# Binder side chains at the cysteine site of an ArsR-type protein

A cysteine, next to a leucine in a short helix, marks this site on the HTH arsR-type domain-containing protein from Desulfurobacteriaceae. A second helix and a lysine-bearing pair of strands complete the surface, which a 67-residue minibinder meets mainly through its first helix. All structures and outcomes here are computed, with no experimental measurements behind them.

Target: MKPQEFIEALRVLSDETRIRILKILEEGPAYLCQITAVLGFSPSTVSVHMKKLKQFGFVEDRKEGIKVLFNLSEPKNENLREILKSVLREAEEFPTVKGDRIKLKEATLDRVCPLGGEGEEEEG

Starting binder: GIDVSKMTDEDLANFILDYKLLEADPDSNYRVFLDGNNLAIYYKDKDKYDYYPLTEKNYERARQLLQ

Predicted complex (target, then binder):
Amino acid sequence: MKPQEFIEALRVLSDETRIRILKILEEGPAYLCQITAVLGFSPSTVSVHMKKLKQFGFVEDRKEGIKVLFNLSEPKNENLREILKSVLREAEEFPTVKGDRIKLKEATLDRVCPLGGEGEEEEG
Amino acid sequence: GIDVSKMTDEDLANFILDYKLLEADPDSNYRVFLDGNNLAIYYKDKDKYDYYPLTEKNYERARQLLQ
Repeated sequence: MKPQEFIEALRVLSDETRIRILKILEEGPAYLCQITAVLGFSPSTVSVHMKKLKQFGFVEDRKEGIKVLFNLSEPKNENLREILKSVLREAEEFPTVKGDRIKLKEATLDRVCPLGGEGEEEEG
Repeated sequence: GIDVSKMTDEDLANFILDYKLLEADPDSNYRVFLDGNNLAIYYKDKDKYDYYPLTEKNYERARQLLQ
């Protein structure tokens, strides 16, 4: 990893909103609409954070039907993996992280995602 | 089928930004763009387009998100 890429990766991890996203994904995979609903920011704001997290391998995504599912990933650089683990361990005690977990339990697909439950779509 | 013309601004943003995030991957299989009055999603591996008609109202929102 080039030095400038490593420094930028550390800057990506130095943001509380991005740490909150990572802690949400530590609980399990989630859809963007769930993350947005838990954090309370605009979808555009959350999407910018997600793009930065994807750039350095902290998060990955995949298509699941018409929706996209996001999950926590480990960067290939061993030192970044260890730093990420330490950041997420420290963040365990953040009041915002604890609040997010309570909200995440209530942010089910049928409550917060725009396409309704999986059984409501009609194939024409 | 999905009718994006009935989505709120937030719902439309979540839908479009999902594909913008997929599109951002190196060698992405996906392209998301405007084609006339439609939101278009191209699937490279299938050489297939899905088209979602936009109203004049939500067209401007889609255009801003795709810039």

Each mutant is compared with its parent, the best design so far. Changed residues always belong to the binder.

## Met7→Arg/Asn14→Ser/Leu22→Tyr

Met7 grazes target Leu115, Asn14 rests on target Cys33 and Pro43, and Leu22 on target Val68. The mutant ranks worse. It has no reliable pose, so its contacts are unknown; serine may be too short, or tyrosine too bulky.

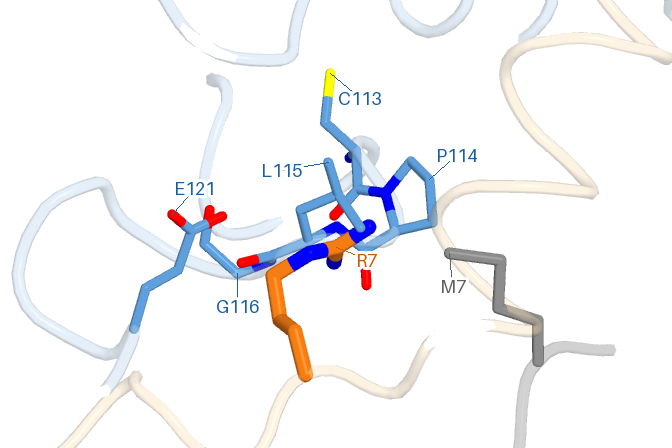
Met7→Arg on the parent's pose near target Pro114 and Leu115, with the old side chain gray, the new orange and the target blue. Dashes in these pictures mark polar contacts in a single prediction; a bond that most other predictions lack is treated as absent in the text.

## Asp18→Met/Tyr30→Glu/Tyr43→Asp

Asp18 touches target Val68, while both tyrosines lie against target Lys63. Predicted affinity decreases, and the pose becomes uncertain. Acids may be poor substitutes for rings that cushion the lysine's hydrocarbon stem, though Asp18 is also lost.

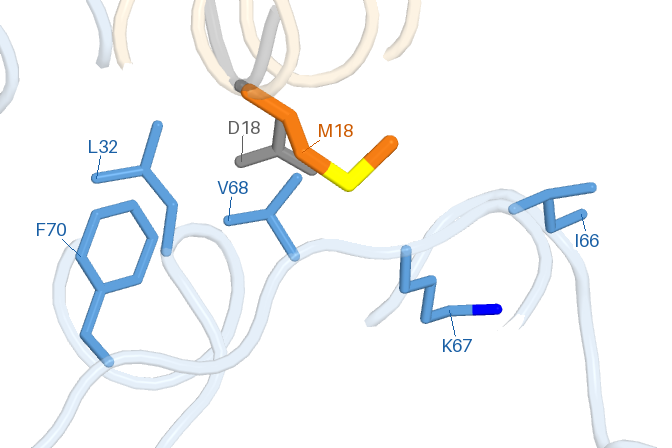
Asp18→Met on the parent's pose near target Lys67 and Val68.

## Asn14→Ile/Asp18→Phe/Tyr30→Gln

These positions contact target Cys33 and Pro43, Val68, and Lys63, respectively. This is a poorer predicted binder, without a dependable placement. It again gives up Asp18 and Tyr30, so isoleucine cannot be judged separately.

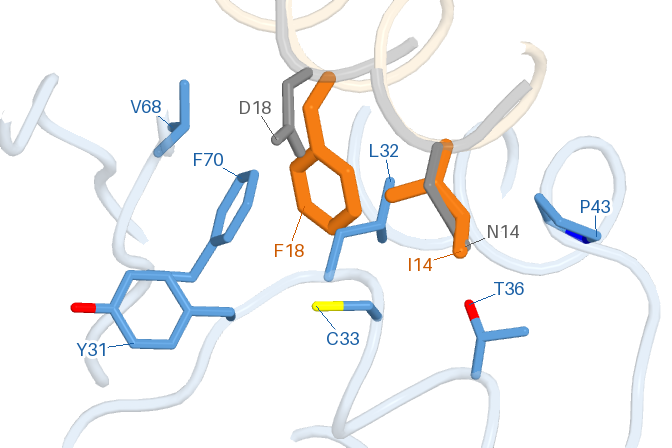
Asp18→Phe and Asn14→Ile on the parent's pose near target Cys33, Pro43 and Val68.

## Asp11→Gln/Tyr30→Phe/Arg61→Gln

Asp11 meets target Pro114, Tyr30 meets target Lys63, and Arg61 brushes target Ser44. The combination ranks lower. The ring survives at position 30, yet docking is uncertain, and the contacts offer no clear explanation.

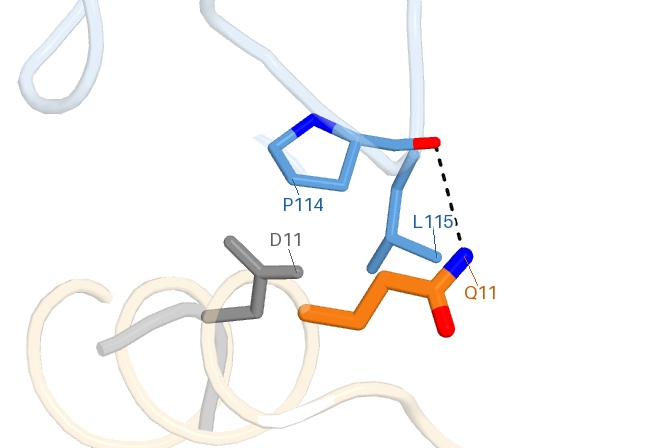
Asp11→Gln beside target Pro114 and Leu115.

## Gly1→Glu/Leu22→Gly/Asp25→Gly

Gly1 scarcely reaches target Glu123, and Leu22 covers target Val68. Asp25 forms a salt bridge with target Lys54, close to the like-charged target Asp61. These changes are expected to hurt. No firm pose emerges, plausibly because the glycines remove packing and a charge pair while loosening the backbone.

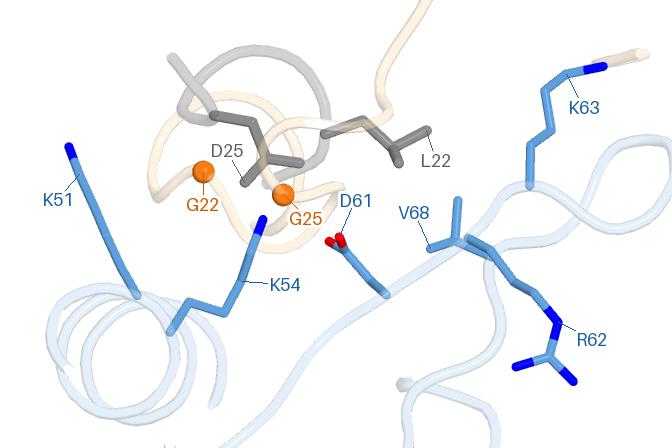
Leu22→Gly and Asp25→Gly on the parent's pose near target Lys54, Asp61 and Val68.

## Gly1→Lys/Leu17→Ile/Leu21→Met

Gly1 is peripheral, while Leu17 lies on target Pro43 and Ser47. Leu21 sits against target Met50, Lys51 and Phe70, with a backbone hydrogen bond to target Lys54. The mutant ranks worse and cannot be placed reliably. Both leucine replacements remain hydrophobic, so shape may matter here.

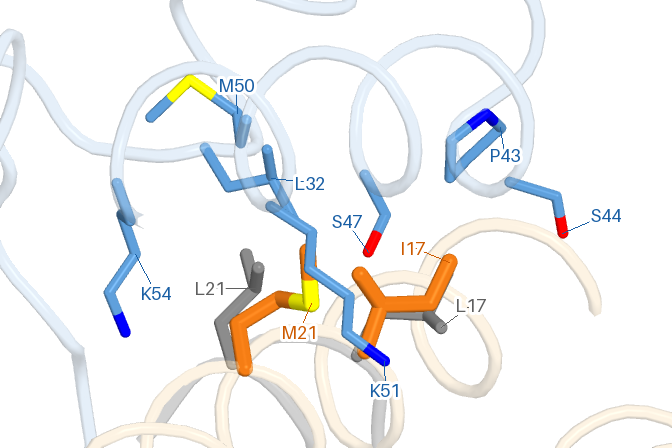
Leu21→Met and Leu17→Ile on the parent's pose near target Pro43, Ser47 and Met50.

## Asp11→Pro/Ala13→Pro/Asn14→Glu

Asp11 touches target Pro114, Ala13 touches target Pro43, and Asn14 spans target Cys33 and Pro43. Predicted affinity falls, leaving no trustworthy pose. Prolines may distort the binding helix, and glutamate brings charge to a largely nonpolar patch.

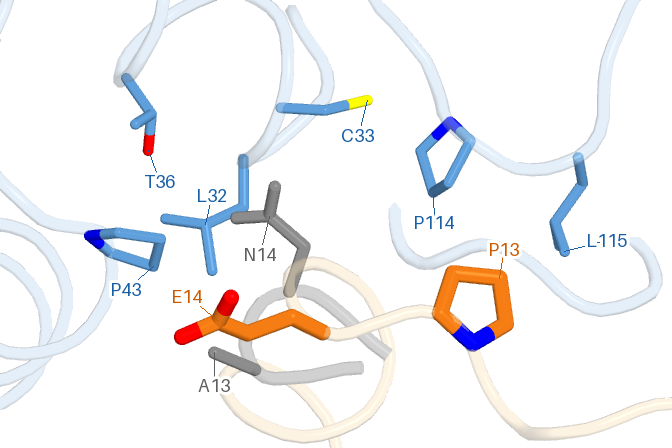
Asn14→Glu and Ala13→Pro on the parent's pose near target Cys33 and Pro43.

## Leu17→Ala/Leu22→Phe/Arg61→Phe

Leu17 contacts target Pro43 and Ser47, Leu22 contacts target Val68, and Arg61 skims target Ser44. The result is a poorer predicted binder with an unresolved interface. Alanine could leave a gap, while phenylalanine at 22 could crowd the target's strands.

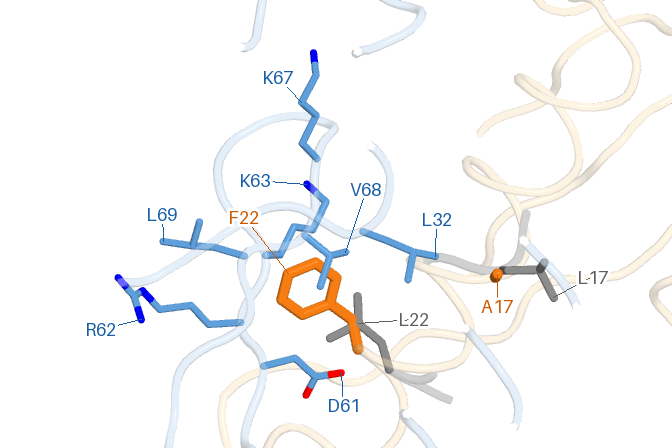
Leu22→Phe and Leu17→Ala on the parent's pose near target Leu32, Lys63 and Val68.

## Ala24→Ser

Ala24 makes only glancing contact with target Lys51. The ranking is essentially unchanged. Ser24 now rests against that lysine, and binder Leu21 reaches target Ser47, but the added contact brings no evident benefit and the change is not kept.

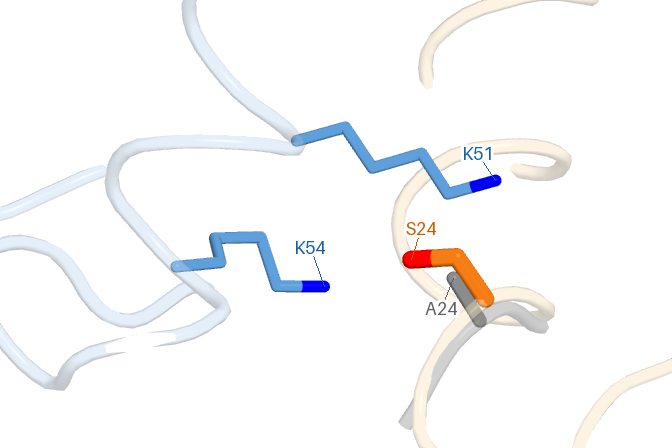
Ala24→Ser beside target Lys51 and Lys54.

## Asp18→Ala

Asp18 lies against target Val68. Its replacement alone ranks worse, with no dependable pose. Position 18 therefore matters, perhaps because its acidic group complements nearby target Lys67.

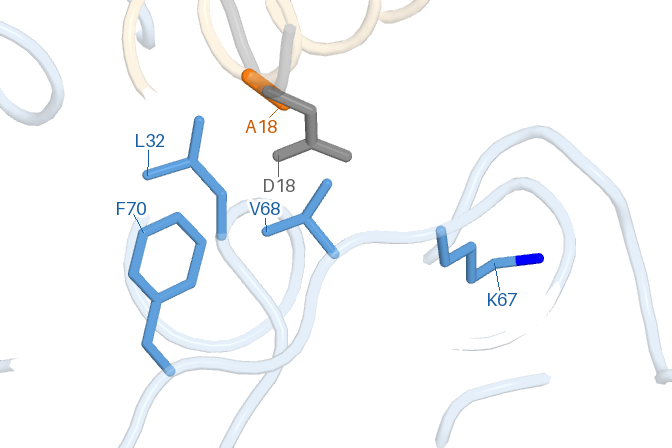
Asp18→Ala on the parent's pose near target Lys67 and Val68.

## Asp11→Gly/Tyr19→Phe/Leu22→Lys

Asp11 and Leu22 touch target Pro114 and Val68, respectively. Tyr19 leans on target Lys63 and hydrogen-bonds to the backbone of target Ile66. The trio is expected to hurt, and its placement is uncertain. Losing the tyrosine hydroxyl or adding a lysine near the target's own could each contribute.

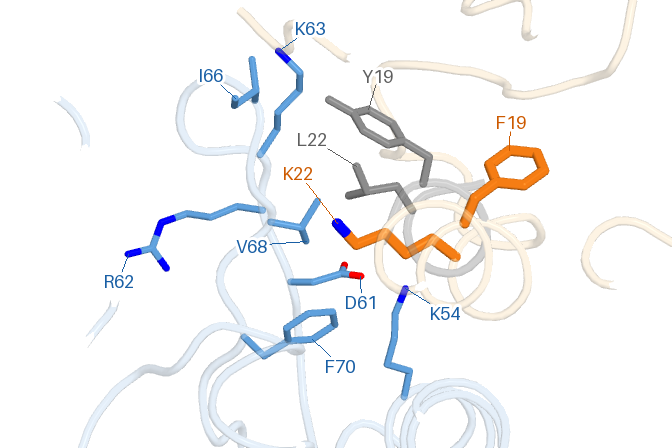
Leu22→Lys and Tyr19→Phe on the parent's pose near target Lys63, Ile66 and Val68.

## Asn14→Phe/Asp18→Glu/Val32→Ile

Asn14 contacts target Cys33 and Pro43, Asp18 contacts target Val68, and Val32 has no lasting target contact. Predicted affinity increases, and this mutant becomes the parent.

Phe14 keeps both partners and adds target Leu32 and Thr36. Glu18 lies against target Leu32 and Val68, hydrogen-bonds to the Val68 backbone and forms a salt bridge with target Lys67. Binder Ile32 stays off the interface. Broader nonpolar coverage and a longer-reaching acid are plausible reasons, although no single change is isolated.

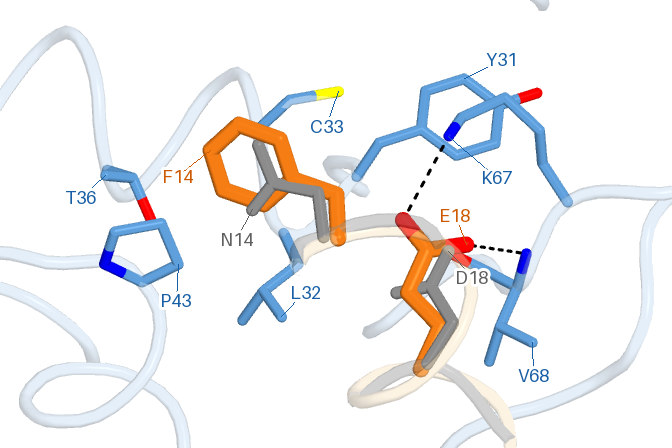
Asn14→Phe and Asp18→Glu among target Leu32, Cys33, Pro43, Lys67 and Val68.

## Ala13→Tyr/Leu21→Arg/Leu65→Ala

Ala13 meets target Pro43, and Leu65 grazes target Ser44. Leu21 now nestles among target Leu32, Ser47, Met50, Lys51 and Phe70. The mutant ranks far lower and has no credible pose. Arginine in a hydrophobic patch bordered by lysines is a likely culprit, though the other changes may contribute.

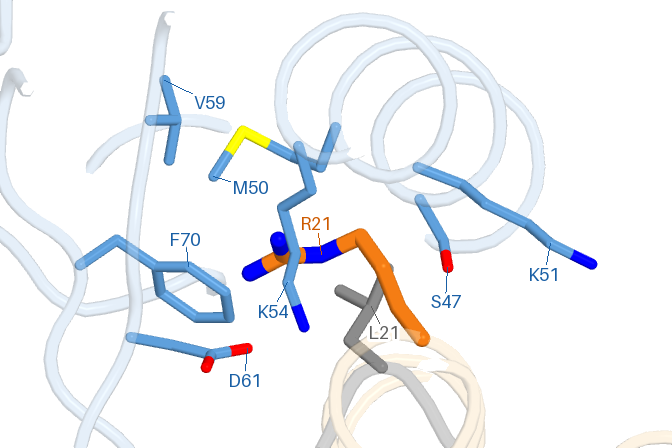
Leu21→Arg on the parent's pose near target Met50, Lys51, Lys54 and Phe70.

## Ala13→Pro/Phe15→Leu/Asp25→Tyr

Ala13 touches target Pro43, Phe15 rests on target Ile66, and Asp25 pairs with target Lys54. Predicted affinity drops sharply, with no settled pose. A helix proline, a smaller hydrophobe and the loss of the acid are all possible causes.

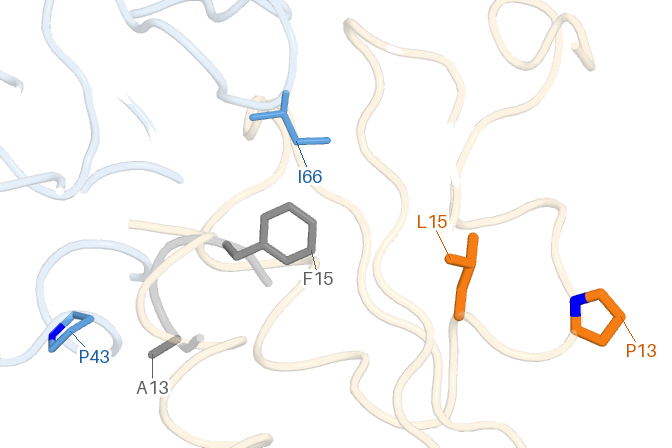
Ala13→Pro and Phe15→Leu on the parent's pose near target Pro43 and Ile66.

## Asn58→Gln

Asn58, in the binder's second helix, has no persistent target contact. The mutant ranks higher and becomes the parent. Gln58 also stays clear of the target, while binder Ala13 loses its contact with target Pro43 and binder Tyr19 its hydrogen bond to target Ile66. The contacts do not explain the gain; glutamine's greater helix preference might.

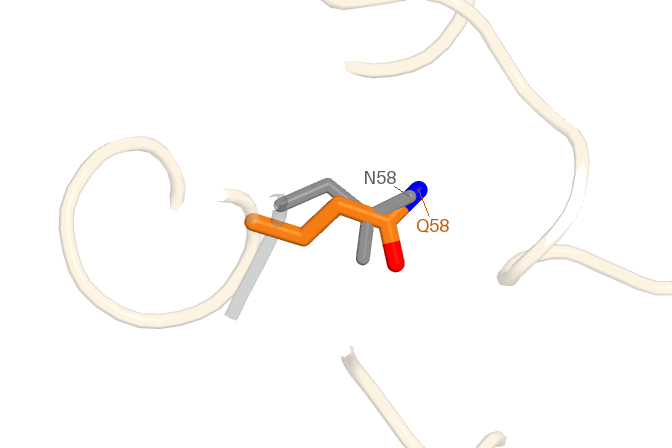
Asn58→Gln, with no target residue close enough to draw.

## Ile2→Leu/Phe14→Ile/Ala24→Ser

Ile2 touches target Ile66, Phe14 covers target Leu32, Cys33, Thr36 and Pro43, and Ala24 rests on target Lys51. This is a better predicted binder, and all three changes carry forward.

Leu2 keeps its partner, Ile14 keeps all but Thr36, and Ser24 hydrogen-bonds to target Lys54. Binder Glu18 gains a hydrogen bond to the backbone of target Leu32, which binder Leu21 no longer touches. Binder Tyr19 regains its bond to target Ile66 and also leans on it. The smaller Ile14 may let these polar groups settle. Credit remains shared: Ser24 alone was neutral earlier, and Ile14 appeared in a lower-ranked combination.

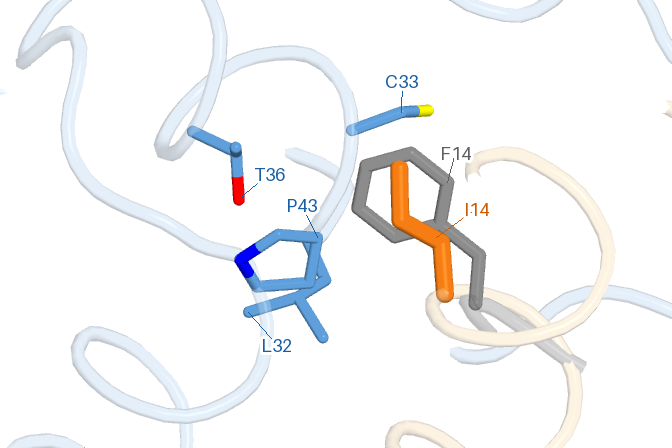
Phe14→Ile beside target Leu32, Cys33, Thr36 and Pro43.

## Glu18→Phe

Glu18 contacts target Leu32 and Val68, bonds to the Leu32 backbone and pairs with target Lys67. This single change ranks far worse, with no reliable pose. A phenyl ring can make neither polar interaction. Every nonpolar replacement here accompanies a lower ranking, suggesting that the position needs an acid.

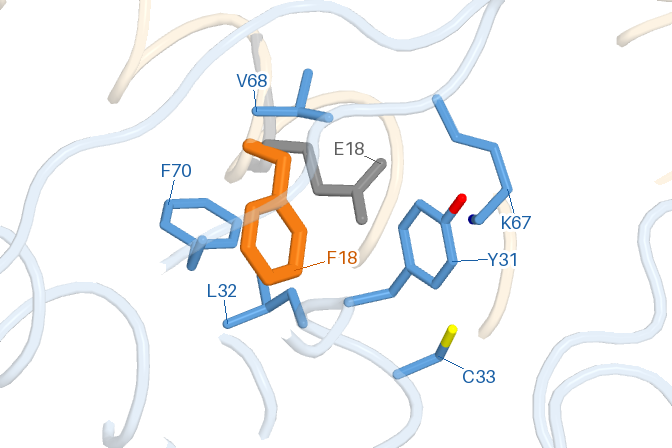
Glu18→Phe on the parent's pose near target Leu32, Lys67 and Val68.

## The resulting design

The best design carries Ile2→Leu/Asn14→Ile/Asp18→Glu/Ala24→Ser/Val32→Ile/Asn58→Gln. It ranks far better than the start, and its interface is predicted with confidence.

Final binder: GLDVSKMTDEDLAIFILEYKLLESDPDSNYRIFLDGNNLAIYYKDKDKYDYYPLTEKQYERARQLLQ

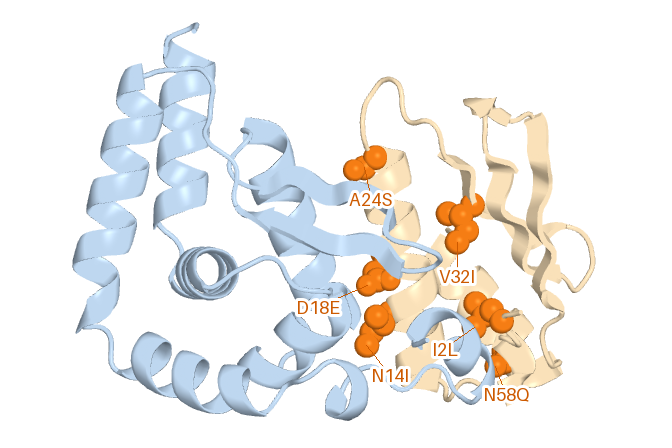
The final complex, with the target pale blue, the binder pale orange and side chains that differ from the start as orange spheres.

## What the predictions favor

The clearest preference is for an acid at binder position 18, with glutamate reaching target Lys67 and the Leu32 backbone. Beside it, the higher-ranked designs place a hydrophobe at 14 over target Leu32, Cys33 and Pro43.

They retain leucines at 17, 21 and 22, facing target Pro43, the Met50 and Phe70 patch, and Val68, respectively. Binder Leu2, Phe15 and Tyr19 surround target Ile66, while binder Tyr19, Tyr30 and Tyr43 lie against target Lys63. At the edge, binder Ser24 and Asp25 give target Lys54 polar partners. Evidence for these positions comes mostly from combined changes, so individual requirements are less certain.

The predictions argue most directly against nonpolar residues at 18. More tentatively, they disfavor positive charge at 21 or 22, rings at 22, loss of the acid at 25, and proline or glycine within the binding helix.